# Swapping side chains on a minibinder for an AraC family protein

Our target was an AraC family ligand binding domain-containing protein from Actinomycetes.

Target sequence: MFQALKVSDEMRPVLTAMLDALGEPPQVLTTDSPHPLVVHRIMGQITFVAAGTGLASLAGQAVELNPGDLFIMSPNCEHAFRCQRDALELRHWHWPQSLLQTDRIVLVEAFDIEAPR

Starting minibinder: SLDAVKAAIASLGMGPIEAKMMLDKYEAFQDFIDEMEAADIKDYDEKFKEQVAELFKRLDEIDKKGKEARQ

Predicted structure:
């Protein structure tokens, strides 16, 4: 399950700085970047669009990504992200962060976000 | 950190009302993070619904207070 909200243009750099301070590295996707379908069994996750545009699959739903979009995902929410053009700059935060390196399952290596499920 | 957030706010050149709104929004997001970090994993679905609703409510109240302060 996920929830979405839109962050104002003024708040976008503030939220970016907050998420950077949490210590997870930024993710920058280009049109050549892989777009695997991933799931976490234990961790919840925030994903924030700091800049750029793209497409996501969140819990099997195709969602447009625009600057200021914020997604809050519970465990077992399948997700994939793809850049539309140039660069898509994402910031992520997971809880608990102690599982960041181990609680990640790749379900599909090259997921077609727009394909019928 | 709070210092990094204050520096980002200062770099935007906004007035004191807007700066307070941004700091209050930062606090609301930080409280959401803290509550989810403290949550038992078995309670995530229920806690998630509660904390998302609270976050949206606080962000809306901050916007309303900022608008009123400008009048």
């Amino acid at each position: 399950m996920f929830q979405a909200l839109k962050v104002s243009d003024e708040m976008r750099p503030v939220l970016t700085a907050m998420l950077d301070a949490l210590g997870e590295p930024p993710q920058v996707l280009t049109t050549d970047s892989p777009h695997p379908l991933v799931v976490h069994r234990i961790m919840g996750q925030i994903t924030f669009v700091a800049a750029g545009t793209g497409l996501a699959s969140l819990a099997g739903q195709a969602v447009e990504l625009n600057p200021g979009d914020l997604f809050i995902m519970s465990p077992n929410c399948e997700h994939a992200f793809r850049c539309q053009r140039d660069a898509l700059e994402l910031r992520h935060w997971h809880w608990p962060q102690s599982l960041l390196q181990t609680d990640r399952i790749v379900l599909v290596e090259a997921f077609d976000i727009e394909a019928p499920r | 950190s709070l210092d990094a957030v204050k520096a980002a706010i200062a770099s935007l050149g906004m007035g004191p009302i807007e700066a307070k709104m941004m700091l209050d929004k930062y606090e609301a997001f930080q409280d959401f993070i803290d509550e989810m970090e403290a949550a038992d994993i078995k309670d995530y679905d229920e806690k998630f619904k509660e904390q998302v609703a609270e976050l949206f409510k606080r962000l809306d109240e901050i916007d309303k207070k900022g608008k009123e302060a400008r009048q």

No experiment stood behind these structures or binding outcomes; all were predictions.

## F48N

On the matter of F48N, predicted binding was essentially unaffected. This swap replaced an aromatic ring in the binder's third helix with a small polar amide. Neither version could be placed reliably on the target, so we learned little about what the position needed. The starting design remained our baseline, the design to beat.

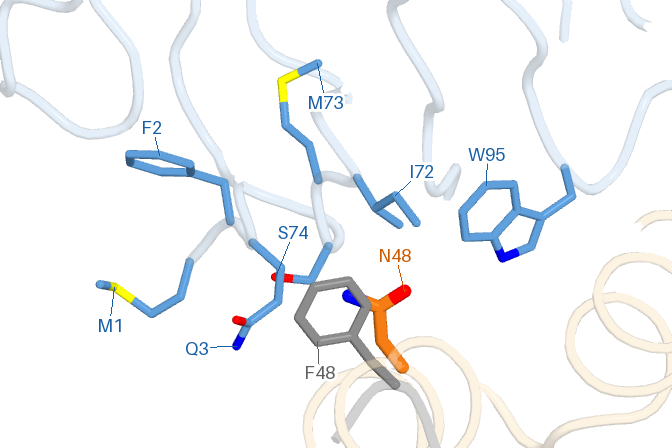
F48N with target Met1, Gln3, Ile72, Met73, Ser74 and Trp95, showing the old side chain in gray, the new one in orange and target residues in blue. The close-ups each come from a single predicted structure, whose polar contacts are dashed; the text counts only contacts that most of the models share.

## D45G

The D45G mutant was compared with the baseline, and its predicted binding was judged better. With this aspartate gone from the third helix, the binder settled into a definite pose, although Gly45 itself made no lasting contact. Perhaps the negative charge or its bulk had been in the way, but the contacts could not tell us. We carried D45G forward.

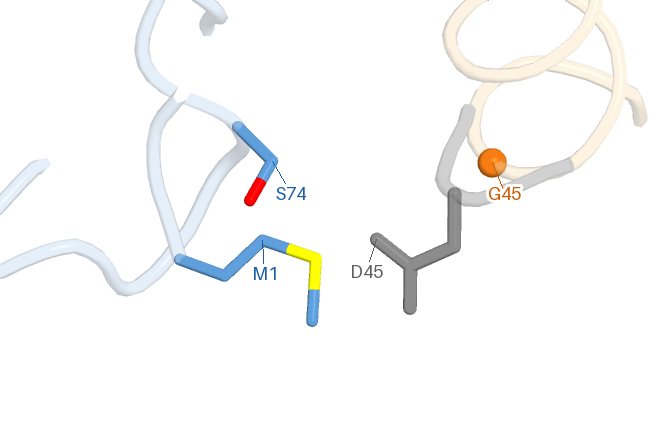
D45G with target Met1 and Ser74.

## S1W

Relative to the baseline, S1W made the design a far poorer predicted binder. Ser1, at the binder's very tip, had no regular partner on the target, yet with a bulky tryptophan there the complex lost its defined arrangement. The contacts offered no explanation.

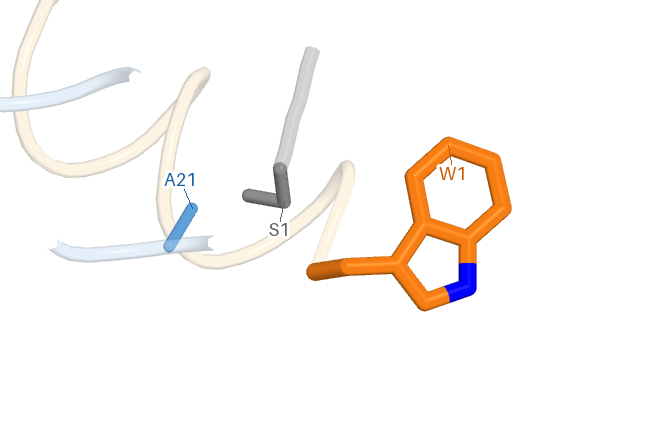
S1W with target Ala21.

## E37T

Carrying E37T, the design was expected to bind far more weakly than the baseline. Glu37, in the binder's second helix, had rested against target Trp93, whereas the mutant had no dependable pose. Threonine is shorter and branches close to the backbone, so it may have both fallen short of that ring and unsettled the helix.

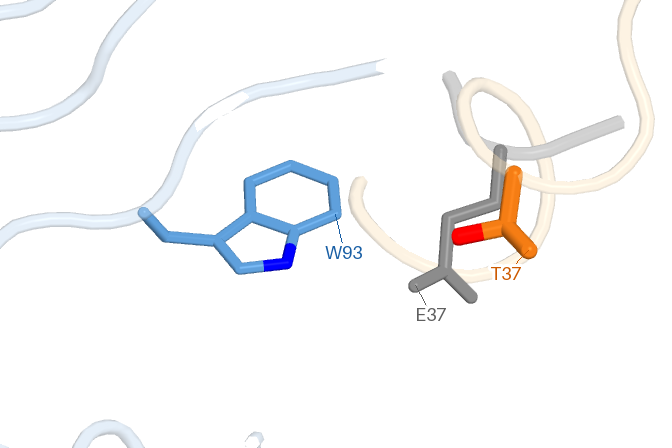
E37T with target Trp93.

## M14K

With M14K, predicted binding improved. Met14, in a binder loop, had lain against target Glu10. Lysine kept that contact and added a salt bridge, pairing its positive tip with the acid. That pairing plausibly outweighed two losses elsewhere: binder Met22 left target Val14, and binder Phe29 left target Met11. M14K joined D45G in the baseline.

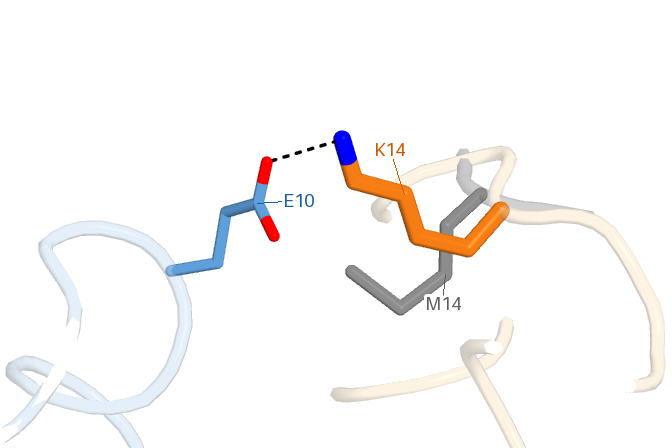
M14K with target Glu10.

## F48M

We set the F48M mutant against this new baseline, and its modelled binding was worse. By now the binder's Phe48 had a clear seat among target Ile72, Met73, Ser74 and Trp95. Methionine held on to all but Trp95, and binder Val52 picked up target Ile72. A flexible hydrophobic chain apparently could not replace a broad ring meeting another ring.

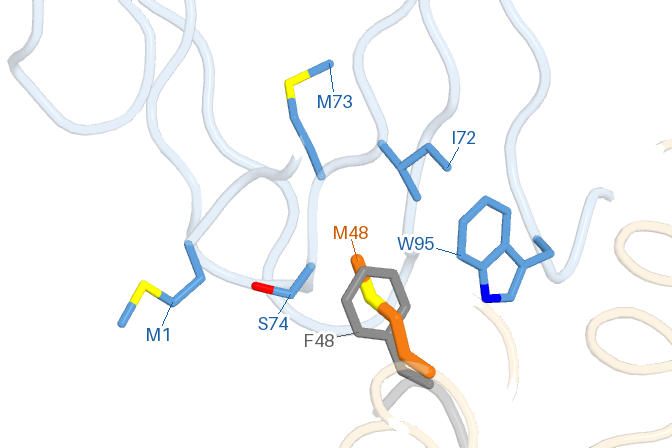
F48M with target Met1, Ile72, Met73, Ser74 and Trp95.

## F56D

F56D made for a far poorer binder than the baseline in the predictions. Phe56, in the binder's third helix, had covered Gln3 and Leu5 on a target strand; aspartate reached only Leu5. New contacts from binder Val5, Ile9 and Val52 did not compensate. The likely cost was giving up a large nonpolar surface and leaving a charge against a leucine, which cannot replace the water a charge prefers.

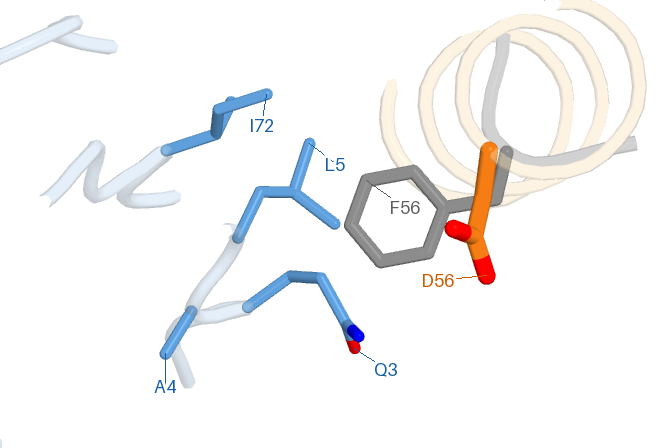
F56D with target Gln3, Ala4, Leu5 and Ile72.

## V5Y

With V5Y in place, the design was predicted to be a much weaker binder. Val5, in the binder's first helix, had made no consistent target contact. Tyrosine merely grazed target Val14, while binder Tyr44 gained a contact with target Ile42. These small changes did not explain so large a drop, though the bigger ring may have crowded the binder's own helices.

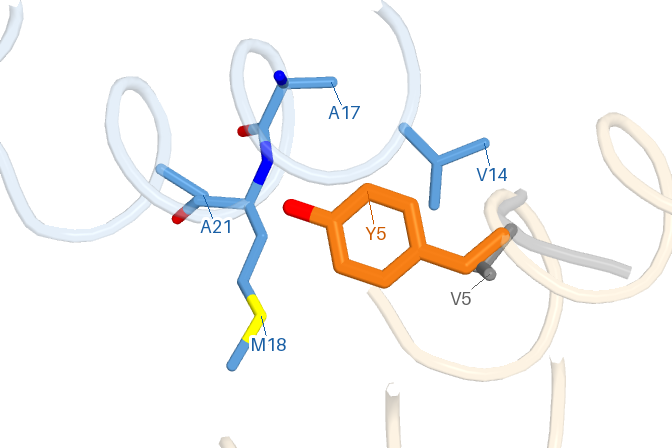
V5Y with target Val14, Ala17, Met18 and Ala21.

## F48K

As for F48K, predicted binding suffered. Lysine lay along target Ile72 and Ser74, forming hydrogen bonds to the Ile72 backbone and to Ser74. But the ring's contacts with target Met73 and Trp95 disappeared, and binder Phe56 left target Gln3, even as binder Val52 reached Ile72. Here, it seemed, new hydrogen bonds could not pay for lost aromatic packing.

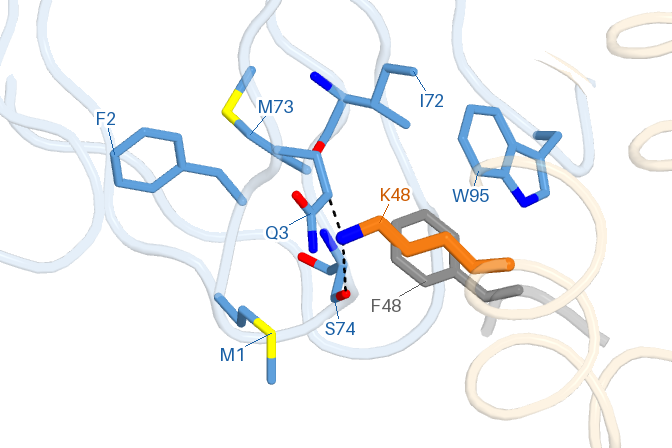
F48K with target Met1, Gln3, Ile72, Met73, Ser74 and Trp95.

## F32L

The F32L mutant was weighed against the baseline, and its computed binding was far worse. Phe32, in the binder's second helix, had spanned target Ile46 and Trp95; leucine only brushed Ile46. Binder Met36 also lost target Trp93, although binder Tyr44 gained target Ile42. Leucine is thoroughly hydrophobic, so what went missing was probably the ring's reach and flat shape.

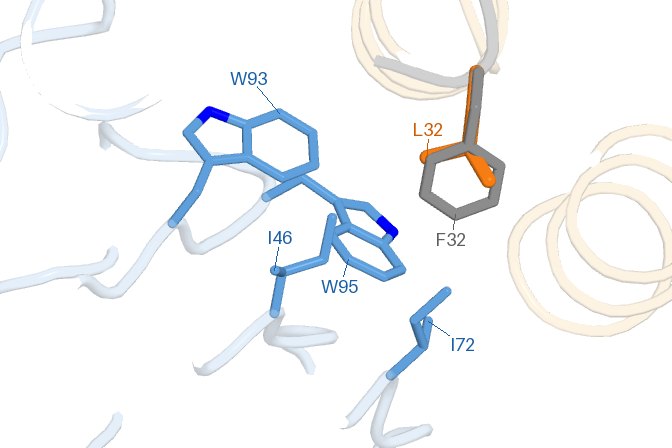
F32L with target Ile46, Ile72, Trp93 and Trp95.

## K14E, F29V and F32I

Relative to the baseline, K14E, F29V and F32I together gave a far poorer predicted binder, with no reliable pose. Binder Lys14 had paired with target Glu10, Phe29 had nestled among target Leu15, Met18 and Leu70, and Phe32 had met target Ile46 and Trp95. Reversing the charge could have brought repulsion, and shrinking both rings could have left gaps, but we could not separate those effects.

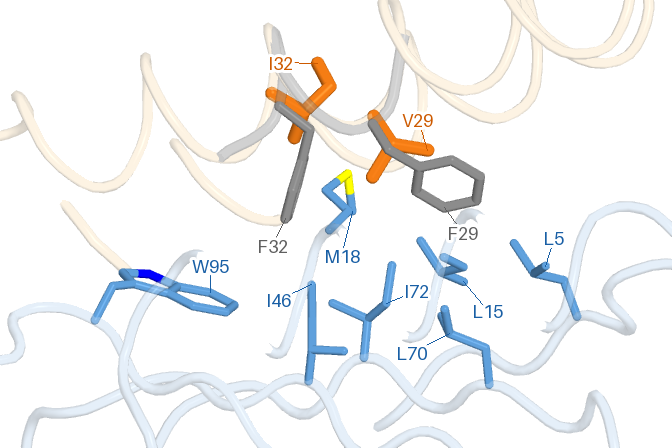
F29V and F32I laid onto the earlier design's pose, with target Leu15, Met18, Ile46, Leu70 and Trp95.

## I9L, V52A and F56W

Carrying I9L, V52A and F56W, the design was expected to bind far more weakly. Binder Ile9 had lacked a steady partner, while Val52 had touched target Gln3 and Phe56 had covered target Gln3 and Leu5. The mutant could not be positioned with confidence. Shrinking one side chain and enlarging its neighbor may have spoiled the fit against that strand, though no single swap could be blamed.

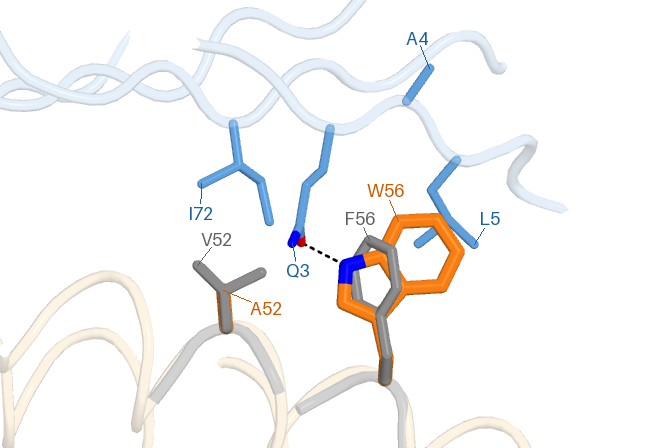
F56W and V52A with target Gln3, Ala4, Leu5 and Ile72.

## F29W, M36N and L59K

When it came to F29W, M36N and L59K, predicted binding suffered badly, and the pose became uncertain. Binder Phe29 had sat against target Leu15, Met18 and Leu70, binder Met36 against target Trp93 and Trp95, and binder Leu59 lightly against target Leu5. An oversized ring, a short amide or a new charge might each have suited those nonpolar partners poorly; their shares remained unknown.

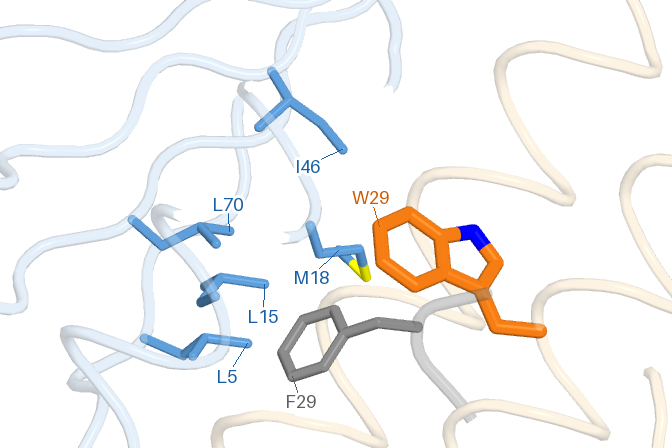
F29W laid onto the earlier design's pose, with target Leu5, Leu15, Met18, Ile46 and Leu70.

## F48R

We compared the F48R mutant with the baseline, and its predicted binding was judged far worse. Arginine gave up target Ile72, Met73 and Ser74 and only skimmed Trp95. Binder Val52 again reached target Ile72, but binder Tyr44 lost target Pro96. Methionine, lysine and arginine had now all failed to keep full contact with Trp95, suggesting that the docked binder needed phenylalanine's shape here.

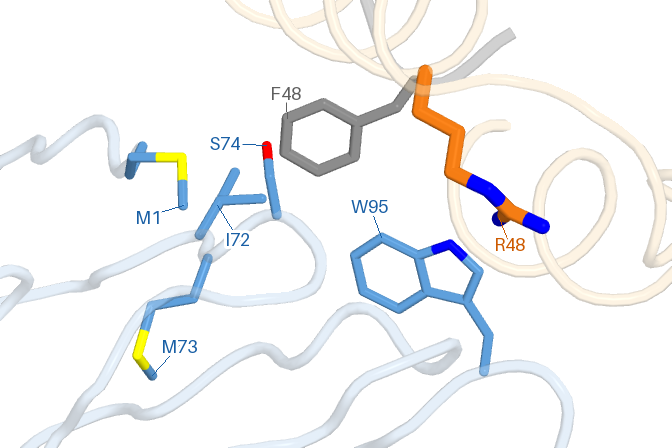
F48R with target Met1, Ile72, Met73, Ser74 and Trp95.

## L12G, K25L and I41G

Relative to the baseline, L12G, K25L and I41G made the design a far better predicted binder. Lys25, in the binder's second helix, had touched only target Met11. Leucine engaged Met11, Val14, Leu15 and Met18, the nonpolar face of a target helix. The glycines gave up faint contacts, from binder Leu12 to target Glu10 and from binder Ile41 to target Ile42.

The pose also moved. Binder Glu18 and Met21 reached target Val14, and Met21 met target Met11 too, while binder Lys14 and Met22 left target Glu10, ending the salt bridge. Leucine's hydrophobic fit was a tempting explanation, but the glycines might have permitted the shift, and none of these swaps was tested alone. All three entered the baseline.

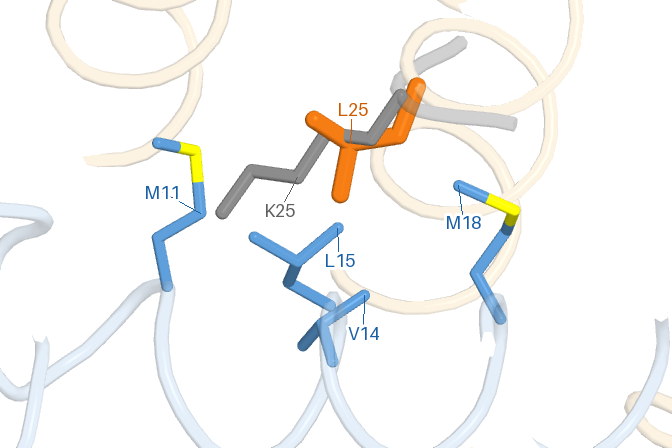
K25L with target Met11, Val14, Leu15 and Met18, the old binder laid onto the new pose.

## V5M, A8Y and K49L

Bearing V5M, A8Y and K49L, the design was predicted to bind far more weakly than that baseline. Binder Val5 and Ala8 had just reached target Ala21, and binder Lys49 had leaned on target Met1. None of the replacements held a contact. The pose shifted, binder Glu18 left target Val14, and target Trp95 lost both its packing with binder Glu37 and its hydrogen bond with binder Tyr44. Extra bulk in the first helix may have displaced the binder, but K49L could also have contributed.

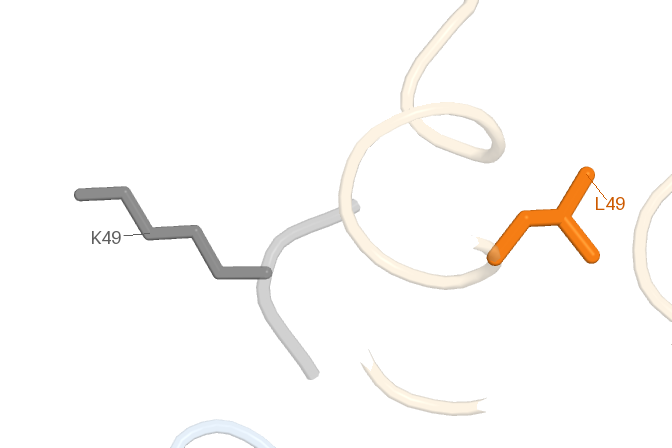
K49L, with the old binder laid onto the new pose.

## What this target wanted from a binder

The best design overall carried L12G, M14K, K25L, I41G and D45G. It had a confidently modelled interface and far better predicted binding than the start.

Final sequence: SLDAVKAAIASGGKGPIEAKMMLDLYEAFQDFIDEMEAADGKDYGEKFKEQVAELFKRLDEIDKKGKEARQ

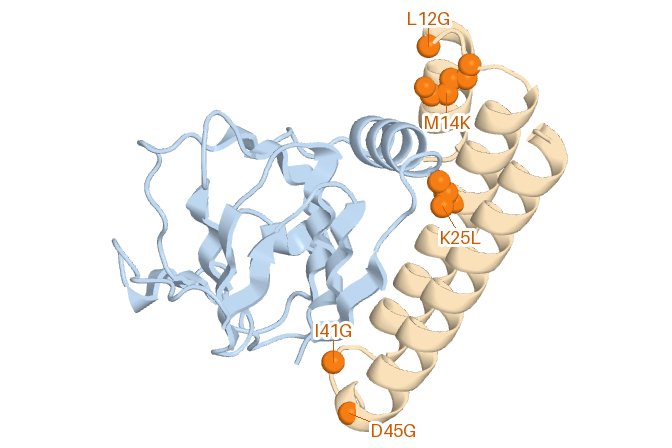
The final complex, with the target in pale blue, the binder in pale orange and side chains that differ from the start as orange spheres.

The predictions favored a largely hydrophobic face built from the binder's second and third helices. On the second, Met21, Met22, Leu25, Tyr26 and Phe29 covered the target's helical surface from Met11 to Leu22. Farther along, binder Phe32, Ile33, Met36 and Glu37 gathered around target Trp95. Single swaps supported a ring over leucine at position 32, and the longer glutamate over threonine at 37.

On the third helix, binder Tyr44 packed against target Trp95 and hydrogen-bonded to it. Binder Phe48, Val52, Leu55 and Phe56 surrounded target Ile72, with Phe56 and Leu59 covering target Leu5, and binder Asp63 added a hydrogen bond to target Ser8. The predictions preferred phenylalanine at 48 and 56, and glycine over aspartate at 45.

They disfavored replacing the rings at 32, 48 or 56 in the docked binder, whether with charges or with the aliphatic chains tried, and adding bulky aromatics near the binder's beginning. The swap that made a salt bridge helped, yet the best design did without that bridge. What the predictions most consistently favored was nonpolar side chains shaped to fit the target's nonpolar patches.